# An antibody Fv against a bacterial heavy-metal-associated domain

The binder covered one face of a bacterial heavy-metal-associated domain-containing protein: a helix, the cysteine-bearing loop leading into it, and a neighboring loop. This surface offered exposed aromatic rings with charged side chains beside them. All structures and binding effects described here came from computation, and none was an experimental measurement.

Target sequence: MVLTPAIAAAAPTVYEVRVDGLACPFCAYGIEKSLSAVEGVKKVEVDIASGLVTVTTADGASIGEPAIRQAVKDAGFAVRSIKTSNP

Starting Fv, heavy and light chains: VH: EVQLVESGGGLVQPGGSLRLSCAASGFTIYNHLIHWVRQAPGKGLEWVAYIIPKYNFPSYADSVKGRFTISADTSKNTAYLQMNSLRAEDTAVYYCARDNDWGTSYKDITIAYWGQGTLVTVSS VL: DIQMTQSPSSLSASVGDRVTITCRASQSSDFPVAWYQQKPGKAPKLLIYSDDILQSGVPSRFSGSRSGTDFTLTISSLQPEDFATYYCQQADDNFLFTFGQGTKVEIK

The predicted pose of the binder on its target:
Amino acid sequence: MVLTPAIAAAAPTVYEVRVDGLACPFCAYGIEKSLSAVEGVKKVEVDIASGLVTVTTADGASIGEPAIRQAVKDAGFAVRSIKTSNP
Amino acid sequence: EVQLVESGGGLVQPGGSLRLSCAASGFTIYNHLIHWVRQAPGKGLEWVAYIIPKYNFPSYADSVKGRFTISADTSKNTAYLQMNSLRAEDTAVYYCARDNDWGTSYKDITIAYWGQGTLVTVSS
Amino acid sequence: DIQMTQSPSSLSASVGDRVTITCRASQSSDFPVAWYQQKPGKAPKLLIYSDDILQSGVPSRFSGSRSGTDFTLTISSLQPEDFATYYCQQADDNFLFTFGQGTKVEIK
């Protein structure tokens, strides 16, 4: 009998993206849809009041800021800033 | 498989009310934009309303504003169209529909998945 | 509100013909246009989104284009299964959705 050891999953990365022009629920839906299409993105949360977009990656995904910036630009918005953190 | 099944159509008198249901399967309505689009017999397509359930954000065509209410119950994965003060010109097949999976701009929202429709007849 | 005016209202063509349907927006807009096909008794089917991108499973004989406020759907070689009514659709700056009145394509 062979026991397979459990392999610890890599941690997710969190991007806190400040977005200009994010003023309505329709706009929030559109940017969320664009960011969710980026390979490796697990979750997108939009706070319309602050213009904060929080992007959480799948465990072990390597996305990087350039892909986030491009998805925001493709959605029709401008990035003000990106802050990266590891929980 | 993405599916949308409309129900609740029928015959109703002018001034009456009717509630349509759109039962969704194969996806979670919370994460999508849900439309109602209608088609009067022998006529073209007319957009009626949409809702973004995550933000509880409805939008309506001018022709139905104040009379129709779109809503969603995410626990039942079902959208609704409450139709009040019905008029003869509201007679149509009502389609429930969902936006496309593709398209990156917030302006590029199209209607990719359609139910088969439910008939509403407003007649005295 | 934006209005979408399609031309022609109907046409008859032979199998193999090139068919062109035009949709004109009442206002200049950078909102993209979508095209839908509807056969009698059926729900509409999305053909083209983002002005010129084919929906998955749509034959390459369909194409879309934009010139200013004029939008065109072209069928390069009409097939018998292309008998249908075609609709264009655009949203406006208030995110209200508008369909054209439709173009019925009949096969000779």

Residues are numbered sequentially along each chain, without an antibody numbering scheme, and binder residues are labeled heavy or light. In the starting model, heavy L33, I52 and I109 lay against target F26 and Y29, while heavy Y50 and light F95 and F97 also touched F26. Heavy K54 and D99 formed salt bridges with target E32 and K33, respectively. Each mutant was made from, and compared with, the best design up to that point, called the parent sequence.

Mutant 1. Heavy K107->R, in CDR-H3, left predicted affinity about the same. The lysine had no steady contact with the target, and the arginine only grazed target G76. Exchanging one long, positive side chain for another at the fringe of the interface apparently mattered little, and the parent sequence was kept.

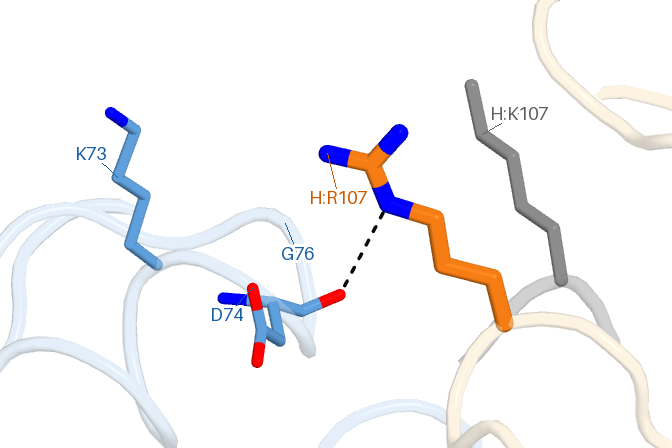
Heavy K107->R near target K73, D74 and G76, with the old side chain in gray, the new one in orange and target residues in blue. Dashes in these pictures mark polar contacts in a single prediction; the description keeps to bonds found in a majority of the models.

Mutant 2. Light A91->M, in CDR-L3, gave a better predicted binder. The alanine had made no lasting contact with the target, whereas the methionine reached target F26, and light F97 lost its own contact with that ring. A flexible, nonpolar side chain can mold itself to an aromatic face, so methionine may have fitted this spot better than the arrangement it displaced. The mutation was carried forward.

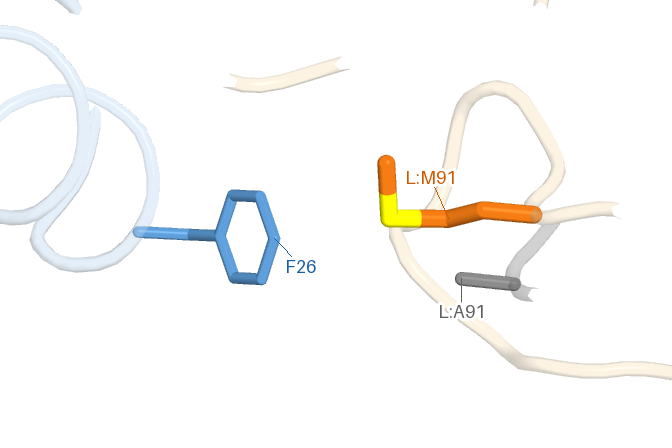
Light A91->M beside target F26.

Mutant 3. With heavy G103->W, in CDR-H3, predicted affinity increased. The glycine had offered only a backbone hydrogen bond to target S34. Tryptophan kept that bond, lay against target Y29, G30 and K33, and added hydrogen bonds to S34 and the backbone of G30. Heavy N31 gained a backbone hydrogen bond to target K33, and heavy T104 gained one to target S34 along with a contact to D74, while heavy D99 stopped packing against target Y29. Because target G30 has no side chain, it probably left room on the helix for a broad ring that could also donate a hydrogen bond. This mutant became the parent sequence.

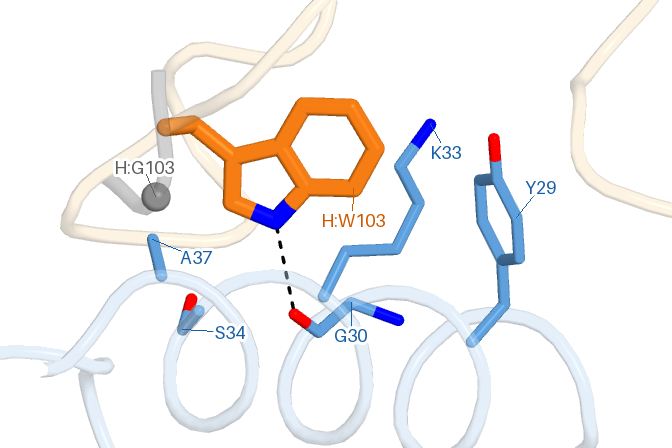
Heavy G103->W with target Y29, G30, K33, S34 and A37.

Mutant 4. Heavy D99->Y, in CDR-H3, was computed to be strongly unfavorable. The aspartate's hydrogen bond to target Y29 gave way to packing between the two tyrosines. Heavy N31 and H32 lost their hydrogen bonds to target K33, and heavy L33 lost its packing against target Y29. A few contacts formed elsewhere, including heavy I52 with target P25. The position seemed to need a small, negatively charged group more than extra aromatic surface, and the mutation was dropped.

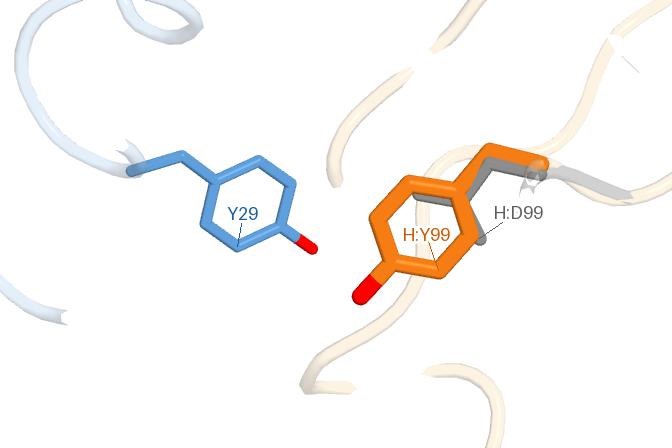
Heavy D99->Y and target Y29, with the old binder laid onto the new pose.

Mutant 5. Heavy L33->M, in CDR-H1, was computed to be neutral. Like leucine, methionine rested against target F26 and Y29 and made a backbone hydrogen bond to Y29. The two side chains are nonpolar and similar in volume, which probably made them interchangeable here. The parent sequence stayed as it was.

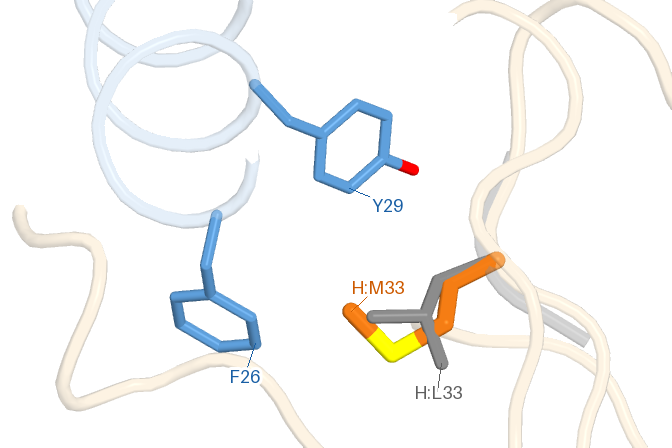
Heavy L33->M next to target F26 and Y29.

Mutant 6. Heavy I52->F in CDR-H2, together with heavy T104->P in CDR-H3, produced a much poorer predicted binder. The phenylalanine retained the isoleucine's contacts with target F26 and Y29 and added P25. The proline lost the threonine's backbone hydrogen bond to target S34 and only brushed D74 and A75. CDR-H1 also rearranged: heavy N31 and H32 bonded to target Y29, H32 let go of target K33, and heavy L33 lost its hold on Y29. Crowding by the larger ring or proline's constraint on the backbone could have been responsible, but the pair did not separate these effects. Neither mutation was kept.

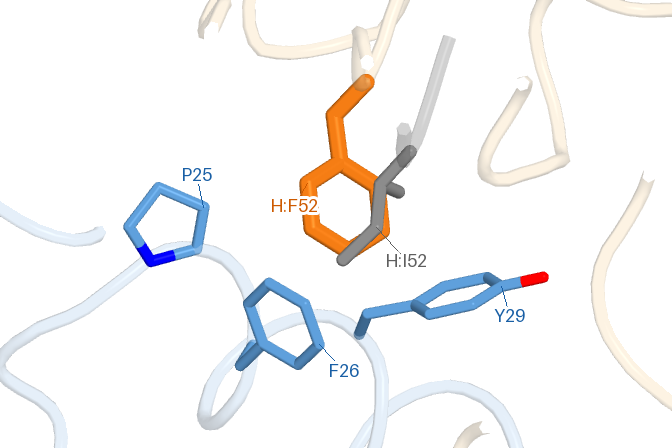
Heavy I52->F with target P25, F26 and Y29.

Mutant 7. Combining heavy N31->D and L33->M, both in CDR-H1, made no appreciable difference to predicted affinity. Heavy position 31 bonded to target K33 through its backbone, which aspartate could do as well as asparagine, and the new negative charge formed no salt bridge. The methionine again reproduced the leucine's contacts with target F26 and Y29. The pair was not carried forward.

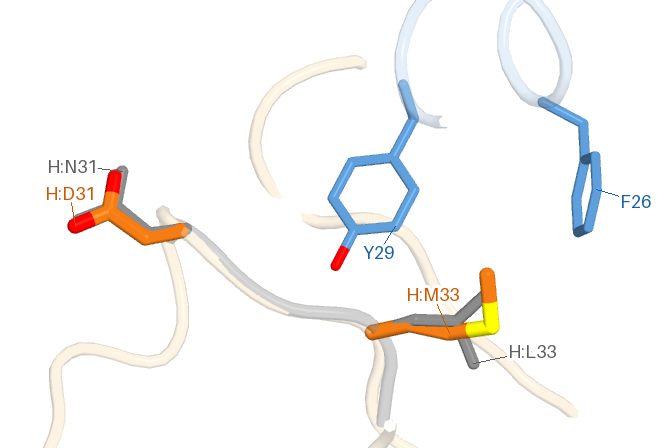
Heavy L33->M and N31->D, shown with target F26 and Y29.

Mutant 8. Heavy K107->R, now on a parent sequence containing light M91 and heavy W103, again left predicted binding essentially unchanged. As before, the lysine had no stable partner and the arginine just reached target G76. The nearby tryptophan had apparently not made this position any more important, and lysine was retained.

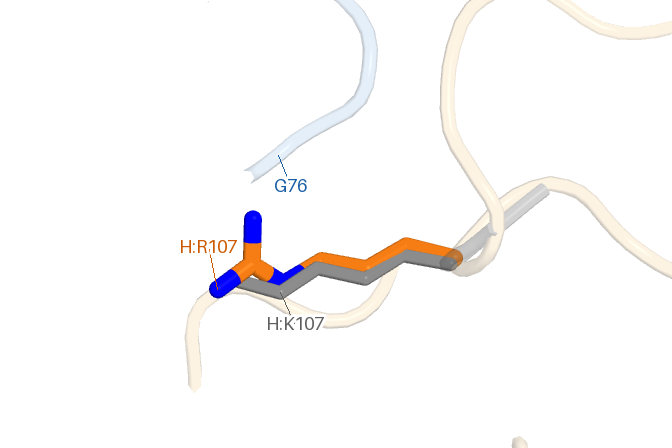
Heavy K107->R near target G76.

Mutant 9. Predicted affinity decreased sharply with heavy D99->T. Threonine preserved the hydrogen bond to target Y29, and heavy W102 gained a contact with target A37, but heavy H32 lost its bond to target K33, as it had in mutant 4. A small side chain able to bond to Y29 was therefore not enough. The aspartate's negative charge may have helped hold the positive K33 in place, since the two had formed a salt bridge in the starting model. Aspartate was kept.

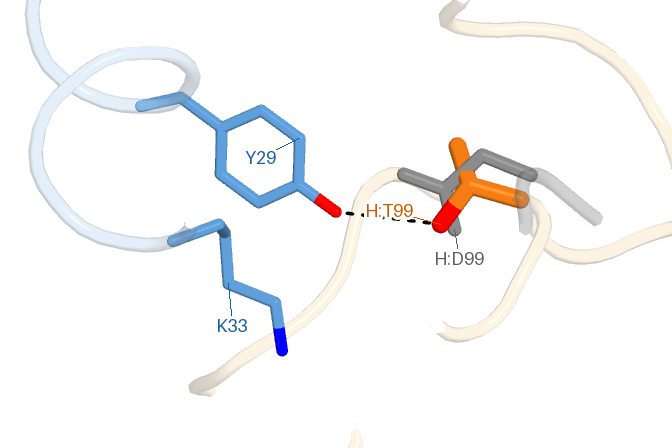
Heavy D99->T with target Y29 and K33.

Mutant 10. Heavy K54->R, in CDR-H2, was a poorer predicted binder. Arginine maintained the lysine's salt bridge with target E32 and also packed against that residue. Heavy D99 and W102 gained contacts with target Y29 and A37, respectively, while heavy Y106 lost its contact with target G76. These changes did not clearly explain the decrease, and the parent sequence was kept.

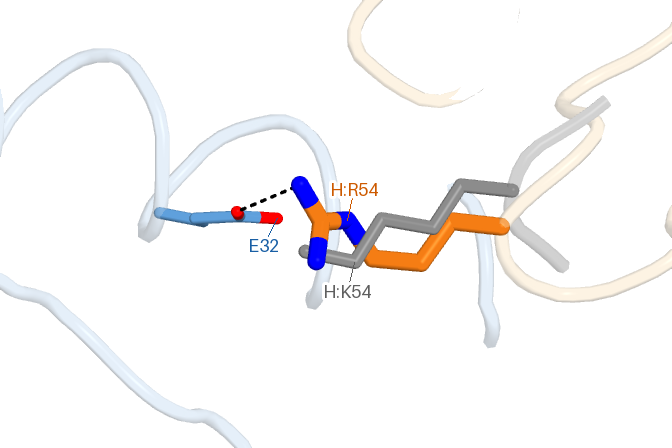
Heavy K54->R beside target E32.

Mutant 11. The pairing of heavy L33->M with heavy S105->Y, in CDR-H3, was computed to be favorable. Methionine made the same contacts as leucine with target F26 and Y29. The serine had touched target A75 and hydrogen-bonded to its backbone, whereas the tyrosine lay against target G76. Heavy W103 also lost a hydrogen bond to target S34. Since L33->M alone had been neutral on the same parent sequence, the tyrosine was the likelier source of the gain, perhaps because its flat ring covered the exposed backbone at the glycine. Both mutations were carried forward.

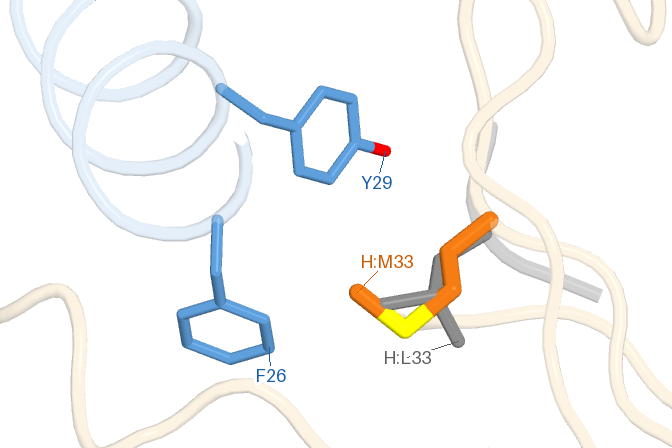
Heavy L33->M against target F26 and Y29.

Mutant 12. Light F95->G, in CDR-L3, caused a large decrease in predicted affinity. The phenylalanine had covered target C24, F26 and C27, while glycine scarcely reached F26. The losses extended to the heavy chain, where Y50 came away from target F26, Y55 from target P25 and H32 from target K33. Removing the ring probably uncovered a nonpolar patch and loosened the packing around it. The mutation was discarded.

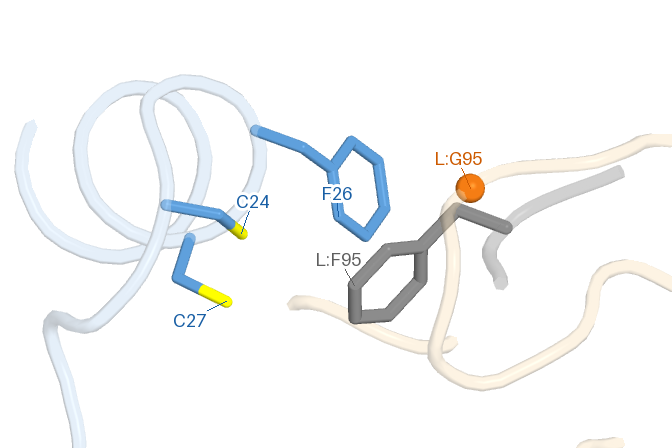
Light F95->G with target C24, F26 and C27.

Mutant 13. Heavy N31->K with heavy D99->M was a far poorer predicted binder. The backbone hydrogen bond from heavy position 31 moved from target K33 to Y29, and the methionine packed against Y29 in place of the aspartate's hydrogen bond. Heavy H32 again lost target K33, and heavy I52 shifted from target F26 to P25. The result agreed with the other replacements of heavy D99, each of which removed its charge, although the added lysine could also have contributed. Neither mutation was retained.

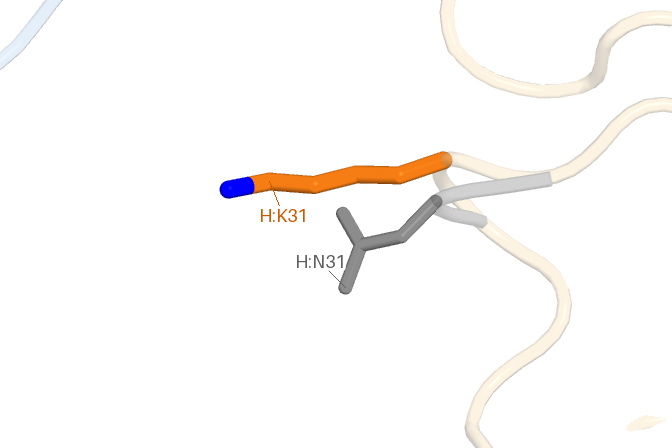
Heavy N31->K, with the old binder laid onto the new pose and no target residue close enough to be drawn.

Mutant 14. Heavy Y106->R, in CDR-H3, was computed to be highly unfavorable. The tyrosine had fitted among target F26, G30, G76 and F77, with a hydrogen bond between its backbone and that of target A75. Arginine lost all of these and made only a glancing contact with target D74. Heavy N31 and H32 released target K33, which bonded instead to heavy D99 and N100, and heavy W103 came off target Y29. A charged, flexible side chain seemed ill suited to this largely nonpolar pocket between helix and loop, and tyrosine was kept.

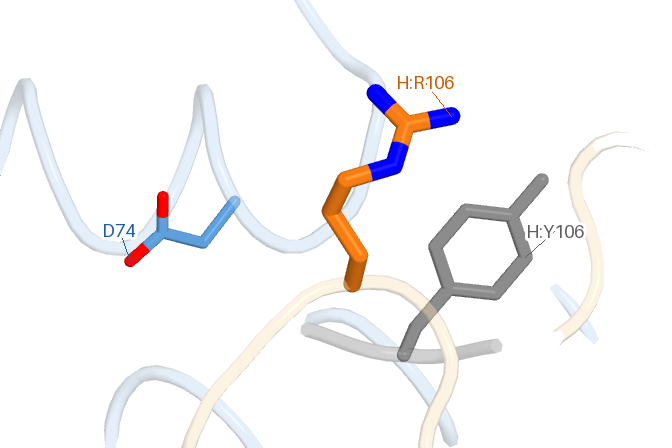
Heavy Y106->R near target D74, with the old binder laid onto the new pose.

Mutant 15. Predicted affinity decreased when heavy W102->V and W103->R were made together in CDR-H3. Heavy position 102 was marginal either way, with tryptophan skimming target A37 and valine skimming target K33. At heavy position 103, arginine lay against target S34 and A37, giving up the tryptophan's packing on Y29, G30 and K33 and its bond to G30. Heavy N31, H32 and T104 lost hydrogen bonds too, although heavy D99 gained a salt bridge with target K33. Losing W103 was a plausible cause in light of mutant 3, but neither mutation was tested alone. The parent sequence was unchanged.

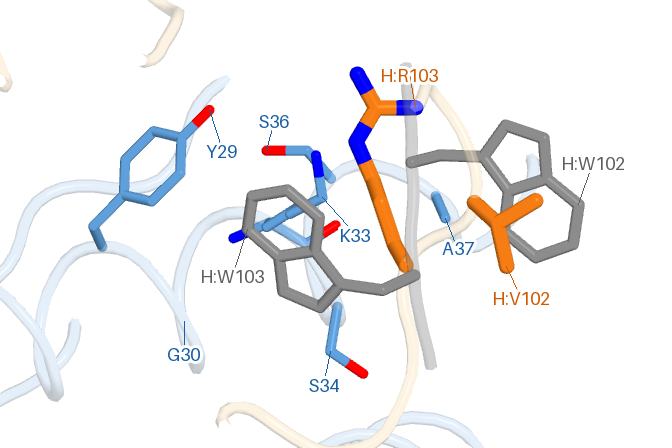
Heavy W103->R and W102->V with target Y29, G30, K33, S34, S36 and A37.

Mutant 16. Heavy I52->Y made a much poorer predicted binder. Isoleucine had touched both target F26 and Y29, while tyrosine kept Y29, lost F26 and hydrogen-bonded to target E32. Heavy K54 and Y55 made new bonds to the backbone of target V44 and V46, but heavy N31, H32 and M33 all lost their hydrogen bonds to the helix. As may have happened in mutant 6, an aromatic ring here appeared to displace CDR-H1. The mutation was not kept.

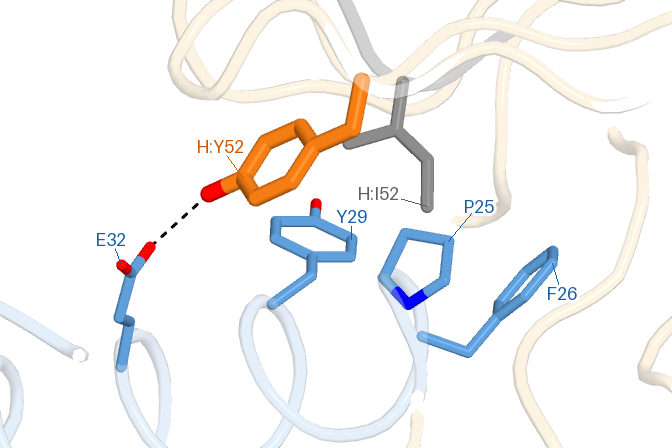
Heavy I52->Y with target P25, F26, Y29 and E32.

The best design overall was mutant 11, carrying light A91->M and heavy L33->M, G103->W and S105->Y. It was a far better predicted binder than the starting Fv, and its interface was modeled with confidence.

Final sequence: VH: EVQLVESGGGLVQPGGSLRLSCAASGFTIYNHMIHWVRQAPGKGLEWVAYIIPKYNFPSYADSVKGRFTISADTSKNTAYLQMNSLRAEDTAVYYCARDNDWWTYYKDITIAYWGQGTLVTVSS VL: DIQMTQSPSSLSASVGDRVTITCRASQSSDFPVAWYQQKPGKAPKLLIYSDDILQSGVPSRFSGSRSGTDFTLTISSLQPEDFATYYCQQMDDNFLFTFGQGTKVEIK

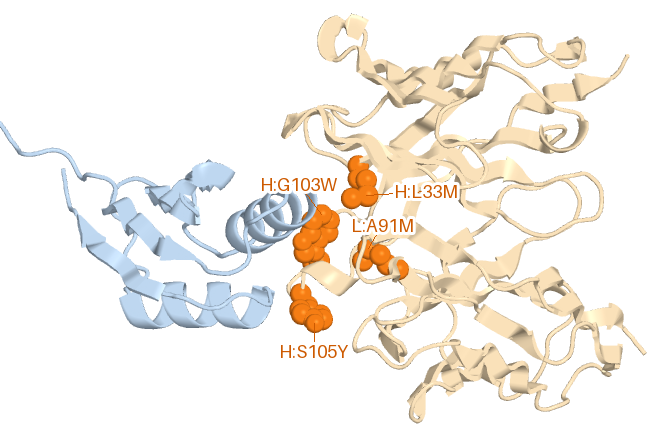
The whole final complex, with the target in pale blue, the binder in pale orange and side chains that differ from the start as orange spheres.

The predictions favored a binder that surrounded target F26 and Y29 with nonpolar side chains: methionine at light 91, leucine or methionine at heavy 33, and a compact isoleucine at heavy 52, alongside heavy Y50 and I109. They favored large rings at light F95 over the target cysteines, at heavy W103 over target G30, at heavy Y106 between target F26 and F77, and probably at heavy Y105 against target G76. The preferred charged partners were aspartate at heavy 99, bonded to target Y29 and near K33, and lysine at heavy 54 opposite target E32. Heavy 107 accepted lysine or arginine equally.

The predictions argued against removing the charge at heavy 99, placing an aromatic ring at heavy 52, or giving up the rings at light 95 and heavy 106. They also favored preserving the hydrogen bond from heavy H32 to target K33, which was lost in every mutant with a large drop in predicted affinity, even when new contacts formed elsewhere.